Designing a minibinder against TsaE

The target is the tRNA threonylcarbamoyladenosine biosynthesis protein TsaE from the Parcubacteria group, or possibly one domain of it.

Target sequence: MEYLTNSAEGTKTAAKKIIIKLLKRPHQGALVLVLVGELGAGKTTFVQGLAKTLGVKEKILSPTFVIQKRFMIYDLRFKNKFKNLYHLDCYRIENAKNLAGLGLEEILKDKKNLVVIEWAERVANILPADTVWLNFQHKGGDKRKITI

Starting binder: MDELERLASRDPAFRRVLEQIRSLARQLREGKIGRNEYLRRAFQAIGEAERRRGGRFSREMLNFLRSVIFEGLRQ

This is the structural model for those sequences.
Amino acid sequence: MEYLTNSAEGTKTAAKKIIIKLLKRPHQGALVLVLVGELGAGKTTFVQGLAKTLGVKEKILSPTFVIQKRFMIYDLRFKNKFKNLYHLDCYRIENAKNLAGLGLEEILKDKKNLVVIEWAERVANILPADTVWLNFQHKGGDKRKITI
Amino acid sequence: MDELERLASRDPAFRRVLEQIRSLARQLREGKIGRNEYLRRAFQAIGEAERRRGGRFSREMLNFLRSVIFEGLRQ
């Protein structure tokens, strides 16, 4: 499945369409999205659109130095299914102690969590089989491509 | 292409993981593994290579490996 977007607002609309489709899918643990793409390819904009759709009240910023952020979900369509949005940047996870300190395995087991992960290489072995993998490509100017 | 060859020749761990990803892509094309298993194993191979070499690949190397992973899906 591919989404071509020409603006930040278009990327946010794509995030809304994607999460509404994913709400229909059964999952045993957390709903896990892995975002892959270069800087500027639309990942942060996508998370902003996702957070807006979920009724998250906080501003979404790039997770440059913060490994994990947790946000409450308030939108009436989603709050009965999901309680938390977790946004993780796993680039700086270096060892088992860092990973254990995040409580990631517990987060992944909880059906009420929606988990967005960037830089998943060091945690890929613990991700659920039904993880959703999104590739973000810069296509020149304001154009982006999201592939699921 | 030429950048890929230079990176591979300079870093044995990078060369090995690139070969692992291409092997997984062949298994995907042959129907031996599914899309989600391919992606999981490919990303896991990168993480394991970094742990064994004791250091992270550069951002440029990681972005290239990711591009090869997603190119494999389009084969």

All structures and outcomes here are computed predictions rather than measurements, and real binding may differ.

The first mutant combines F43I and R56M and is predicted to be tolerated, doing about as well as the start. The binder's Phe43, on helix 3, rests against the target's Val36, Glu121 and Trp133; isoleucine keeps these partners and adds Ala120. In the binder's loop, Met56 gives up arginine's hydrogen bond to the backbone of target Tyr91 and lies along Ile93, Glu94, Asn95 and Arg122. It also removes a positive charge near Arg122, so gains and losses may cancel, though a shift in the binder's placement complicates the reading. The starting design remains the incumbent, the best so far.

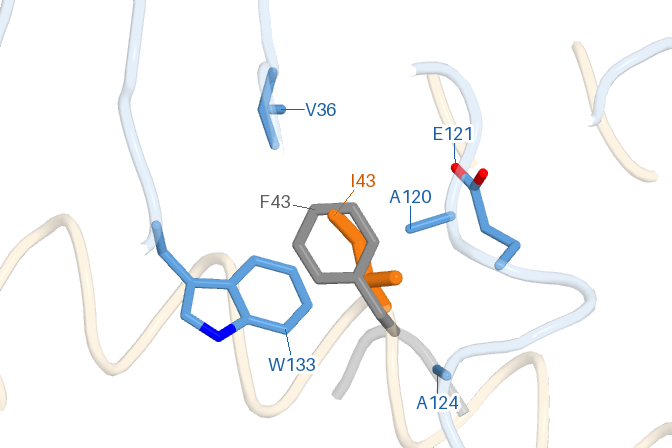
F43I near target Val36, Ala120, Glu121 and Trp133, with the old side chain gray, the new one orange and target residues blue. Throughout, dashed lines are the polar contacts of just the one model drawn; some don't hold up in repeat predictions, and the text doesn't count them.

Q44A with R74E is predicted to stabilize the complex. The binder's Gln44 touches target Asn125, and the smaller alanine fits against both Ala124 and Asn125. On binder helix 4, Arg74 sits near the target's Lys145, whereas Glu74 has no lasting partner. Relief of charge repulsion and a closer fit are both plausible, but their effects cannot be separated. Both changes are carried forward.

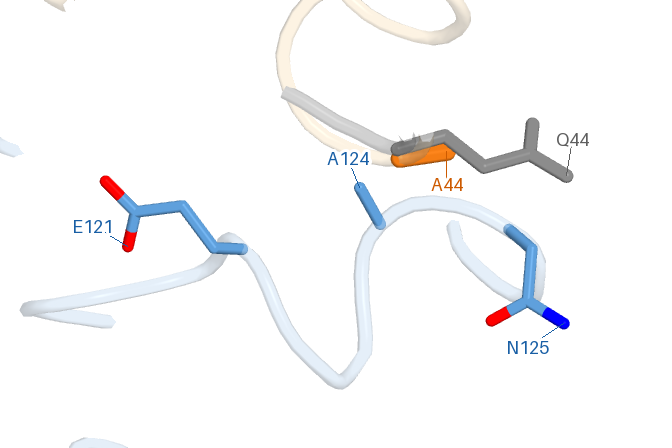
Q44A beside target Glu121, Ala124 and Asn125.

I46Y together with E50W is predicted to be severely damaging. Both sit on binder helix 3, where Tyr46 meets target Glu121 just as isoleucine does. Trp50 spreads over the target's Ile93, Glu94 and Arg122 but forfeits glutamate's salt bridge to Arg122, and binder Arg56 lets go of target Tyr91. The added bulk seems a poor trade for those polar interactions, and the incumbent stays.

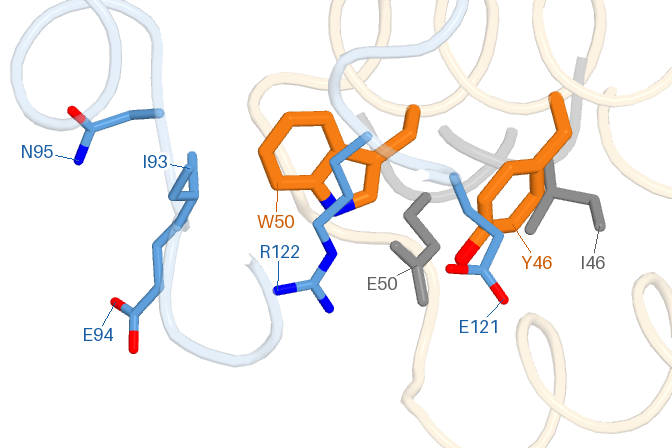
I46Y and E50W with target Ile93, Glu94, Glu121 and Arg122.

Pairing L39S with I46L is predicted to destabilize the complex greatly. These helix 3 positions keep their respective target partners, Trp133 and Glu121, but other contacts go, including the hydrogen bond from binder Asn36 to the backbone of target Ala129. A small, polar serine probably covers the tryptophan ring poorly, although Leu46 may share the blame. Neither change is kept.

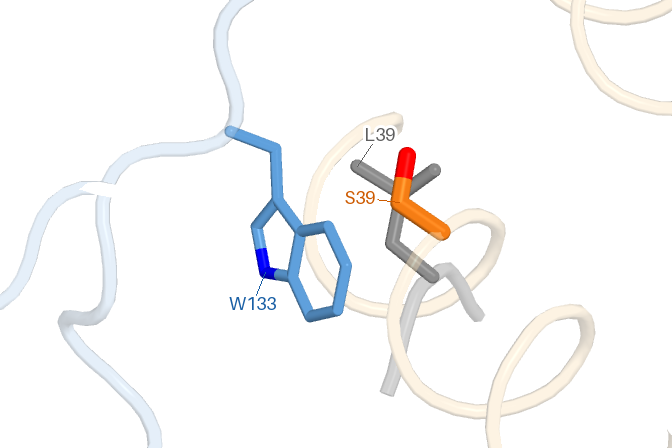
L39S next to target Trp133.

L39I alone is predicted to be tolerated, with no gain over the incumbent. Isoleucine leans on the target's Trp133 as leucine does, which suggests that a hydrophobic side chain of this size serves with either branching pattern. The binder retains Leu39.

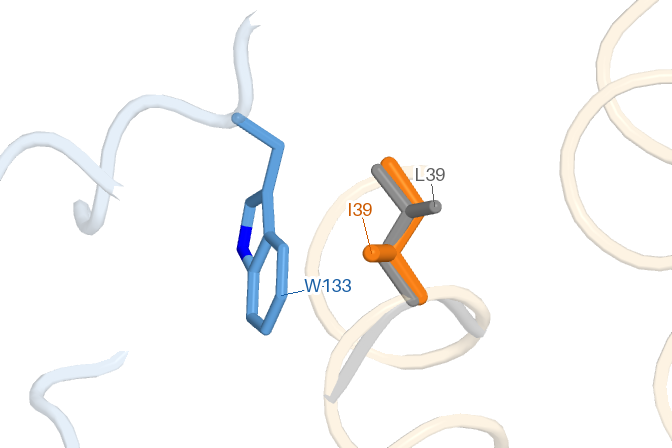
L39I next to target Trp133.

R66Q is predicted to be strongly advantageous. Arg66, on binder helix 4, lies against the target's Val36 and Trp119 and forms a salt bridge with Glu121. Glutamine leaves Trp119, stays on Val36 and hydrogen-bonds to Glu121, which now also touches binder Leu62. A likely explanation is that a shorter, neutral side chain satisfies the carboxylate without crowding a bulky charged group into a partly hydrophobic site. This mutant becomes the incumbent.

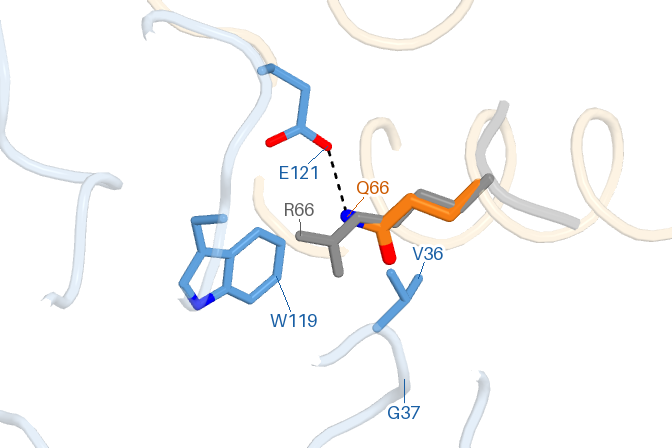
R66Q among target Val36, Gly37, Trp119 and Glu121.

G47A plus F64A is predicted to leave stability about where it is. On binder helix 3, Gly47 only grazes the target's Glu121 and Arg122, and alanine's methyl group makes fuller contact. In exchange, binder Ala44, Glu50 and Leu62 lose their packing against target Asn125, Arg122 and Glu121, respectively. Binder position 64 has no regular target partner before or after. The incumbent stands.

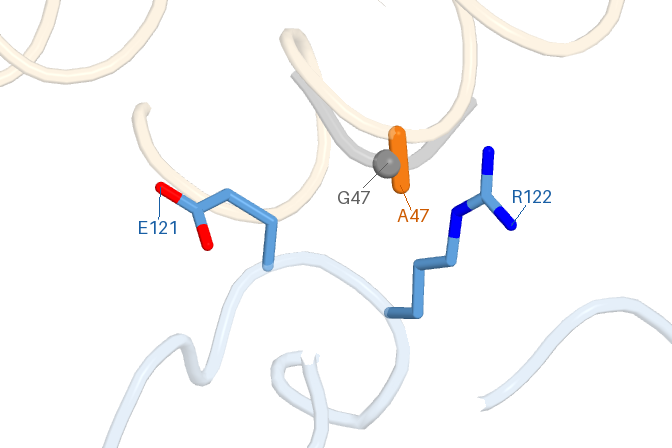
G47A beside target Glu121 and Arg122.

The prediction for E19D is neutral. Neither acid at this position on binder helix 2 engages the target consistently, and the change is not kept.

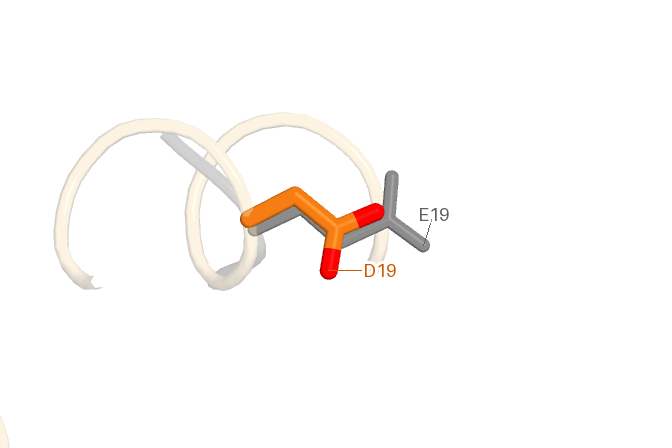
E19D, with no target residue close enough to draw.

D2T with M61Q is predicted to be tolerated. These binder positions, on helices 1 and 4, form no persistent target contacts in either version, and the incumbent is unchanged.

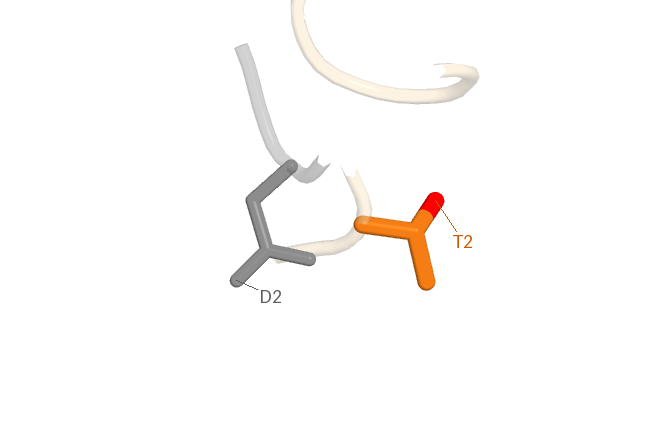
D2T, with no target residue within drawing range.

Combining E3L and G47A makes no clear difference to predicted stability. Binder position 3, on helix 1, stays out of the interface. Ala47 again settles against the target's Glu121 and Arg122 while binder Ala44, Glu50 and Leu62 lose packing. Neither change is adopted.

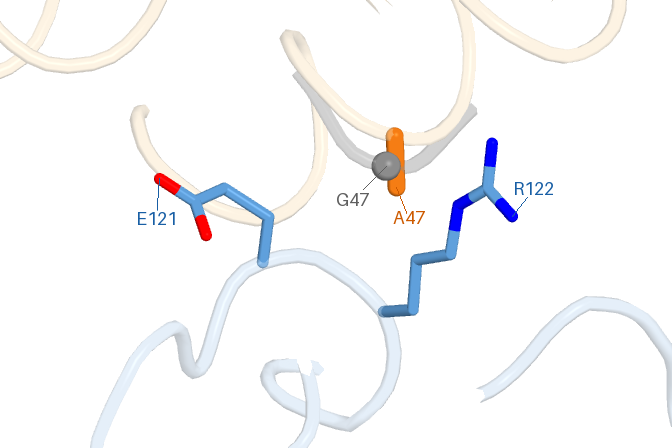
G47A with target Glu121 and Arg122.

D2T and G47A together are predicted to be tolerated, without displacing the incumbent. The binder's Thr2 finds no target partner, and Ala47 makes its usual contacts at the expense of those from binder Ala44 to target Asn125 and binder Leu62 to target Glu121.

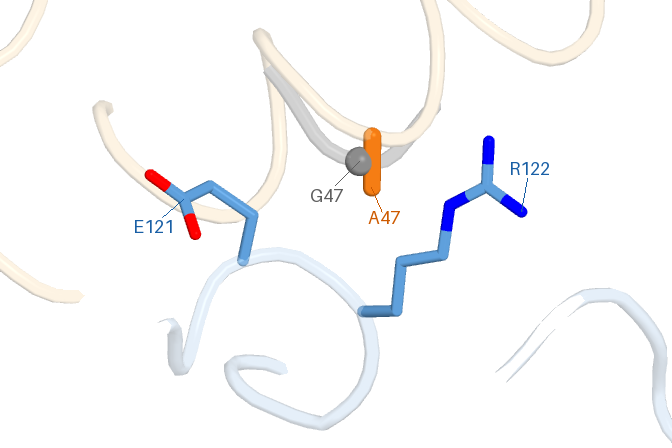
G47A facing target Glu121 and Arg122.

Q66L is predicted to destabilize the complex sharply. Leucine cannot make glutamine's hydrogen bond to target Glu121, and it only brushes Val36 and Gly37. Contacts rearrange elsewhere too, with binder Arg59 coming away from the target's Tyr91 and Trp119. Taken with the arginine result, this suggests that losing the charge is not enough: the site appears to favor a neutral side chain that can still donate a hydrogen bond. The binder keeps Gln66.

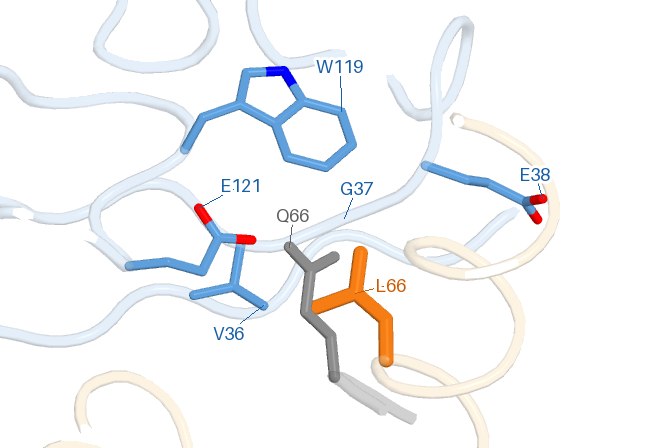
Q66L among target Val36, Gly37, Glu38, Trp119 and Glu121.

L4A with S67A is predicted to be neutral. Neither binder position, on helix 1 or helix 4, holds on to the target before or after the change, and the incumbent remains.

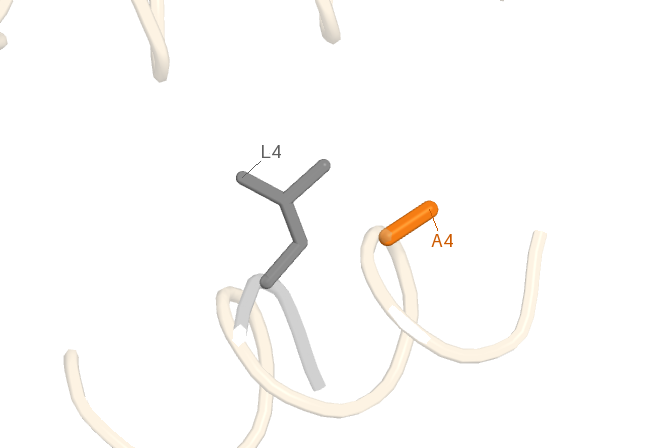
L4A, with the old binder overlaid on the new pose and no target residue near enough to draw.

A44N with R56L is predicted to be damaging. Binder Asn44 adds a hydrogen bond to the backbone of target Asn125, while Leu56 leaves target Tyr91 and rests on Glu94 and Arg122. Binder Asn36 also loses its bonds to the backbone of target Ala129 and Thr131, although binder Arg35 gains others. Since the earlier Met56 mutant is tolerated without the Tyr91 bond, that loss alone may not explain the result. Both changes are dropped.

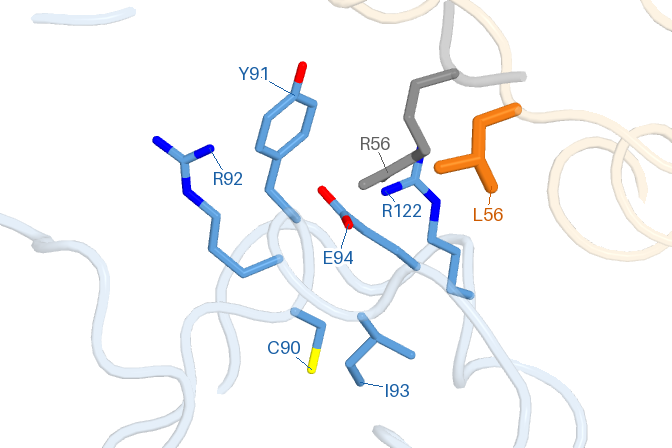
R56L near target Tyr91, Glu94 and Arg122.

G47A by itself is predicted to be tolerated but brings no advantage. Alanine again meets the target's Glu121 and Arg122, and binder Arg40 reaches target Ala124, while binder Ala44, Glu50 and Leu62 lose packing. The methyl group seems merely to redistribute contact, so the incumbent keeps Gly47.

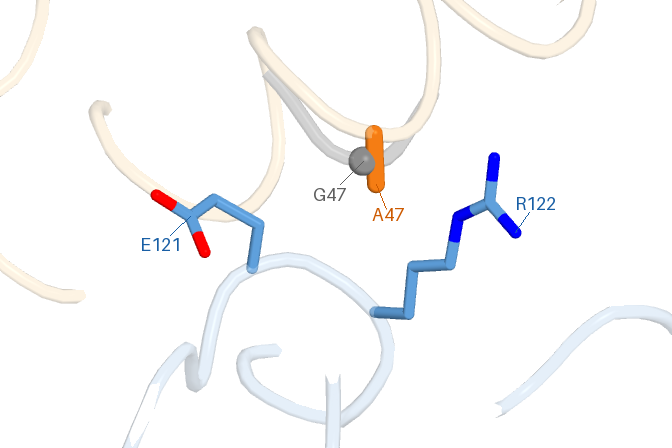
G47A alongside target Glu121 and Arg122.

F64A on its own has little predicted effect on stability. This ring on binder helix 4 has no sustained contact with the target, nor does the alanine replacing it. The change is not carried forward.

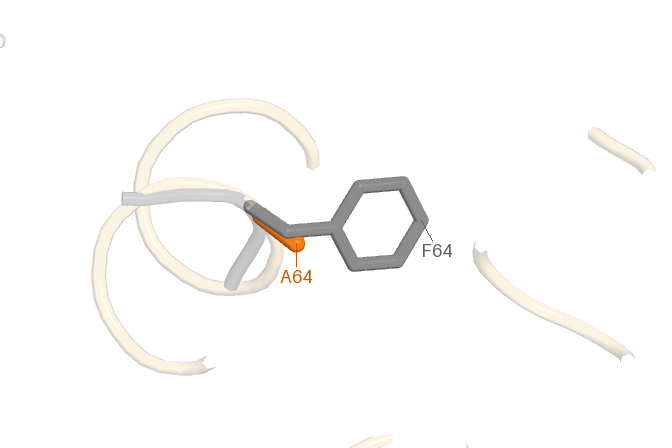
F64A, with no target residue near enough to show.

L7F is predicted to be tolerated. Both side chains at this position on binder helix 1 stay outside the interface, and the incumbent holds.

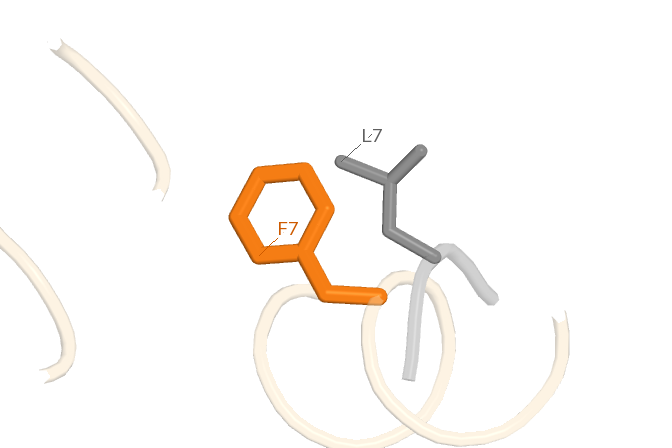
L7F, with no target residue close enough to appear.

E50D with F70H is predicted to destabilize the complex. The binder's Asp50 preserves the salt bridge to target Arg122 but loses glutamate's packing against it. Phe70, on binder helix 4, covers the target's Val36 and Asn135, whereas the more polar histidine only skims Asn135 and Gln137. Binder Asn36 loses its bonds to the target backbone as well. Poorer packing at either changed position could be responsible, and neither change is kept.

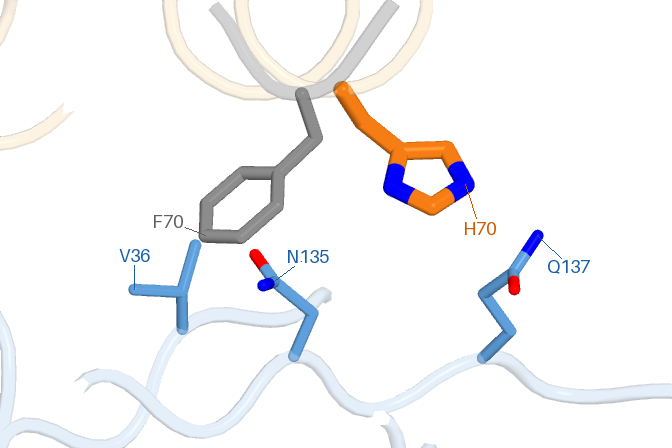
F70H near target Val36, Asn135 and Gln137.

R40A combined with E50F is predicted to be damaging. Position 40, on binder helix 3, makes only glancing contact with target residues such as Ala124 and Trp133 in either form. Phe50 still lies against target Arg122 but cannot pair with its charge, and binder Arg56 swaps its bond to the backbone of target Tyr91 for a salt bridge with Glu94. The missing charge pair at position 50 is the likelier cause, though R40A is not ruled out. The incumbent stays.

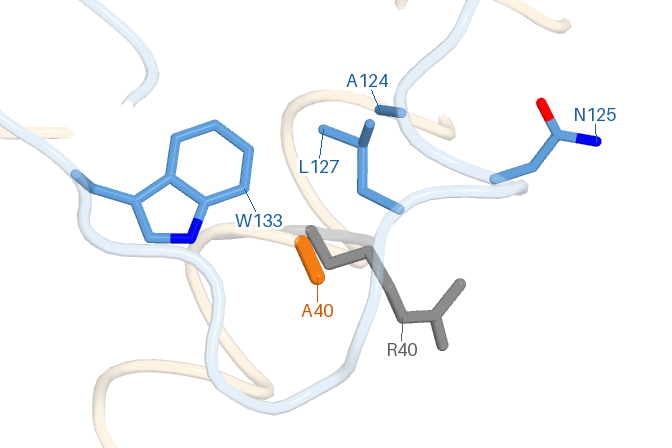
R40A near target Ala124, Asn125, Leu127 and Trp133.

The best design overall carries Q44A, R66Q and R74E, and is predicted to form a far more stable complex than the start.

Final binder: MDELERLASRDPAFRRVLEQIRSLARQLREGKIGRNEYLRRAFAAIGEAERRRGGRFSREMLNFLQSVIFEGLEQ

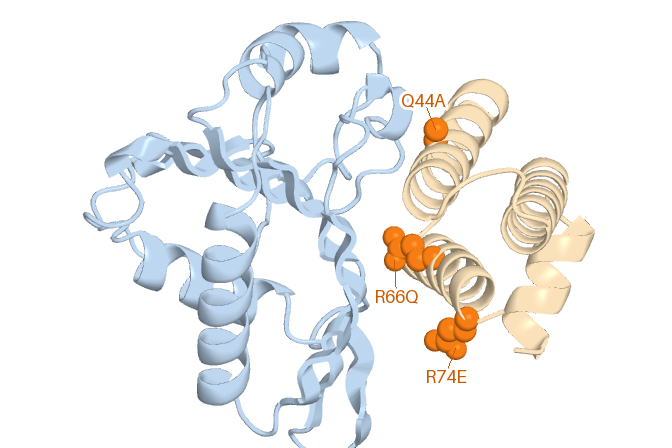
The whole final complex, with the target pale blue, the binder pale orange and side chains that differ from the start as orange spheres.

Against this target, the predictions favor a binder whose helices 3 and 4 cover a hydrophobic surface. Binder Leu39 sits on target Trp133, Phe43 on Val36 and Trp133, Leu62 on Tyr91 and Trp119, and Phe70 on Val36 and Asn135. Isoleucine is accepted at 39, and at 43 in company with R56M. Mutants with serine at 39, histidine at 70 or a replacement for Ile46 fare worse, though each carries a second change.

The clearest preference is at binder position 66, where glutamine, a neutral hydrogen-bond donor to target Glu121, is modelled as far better than arginine or leucine. Glutamate looks best at 50, where it both lies along target Arg122 and pairs with its charge; shorter or aromatic replacements, always tried with another change, lose ground. The best design also has binder Asn36 bonded to the target backbone at Ala129 and Thr131, and Arg56 at Tyr91. Alanine at 44 and glutamate at 74 are favored as a pair, which suggests keeping position 44 small and avoiding positive charge near target Lys145. Adding a methyl group at 47 brings no predicted benefit, nor do the changes tried away from the interface.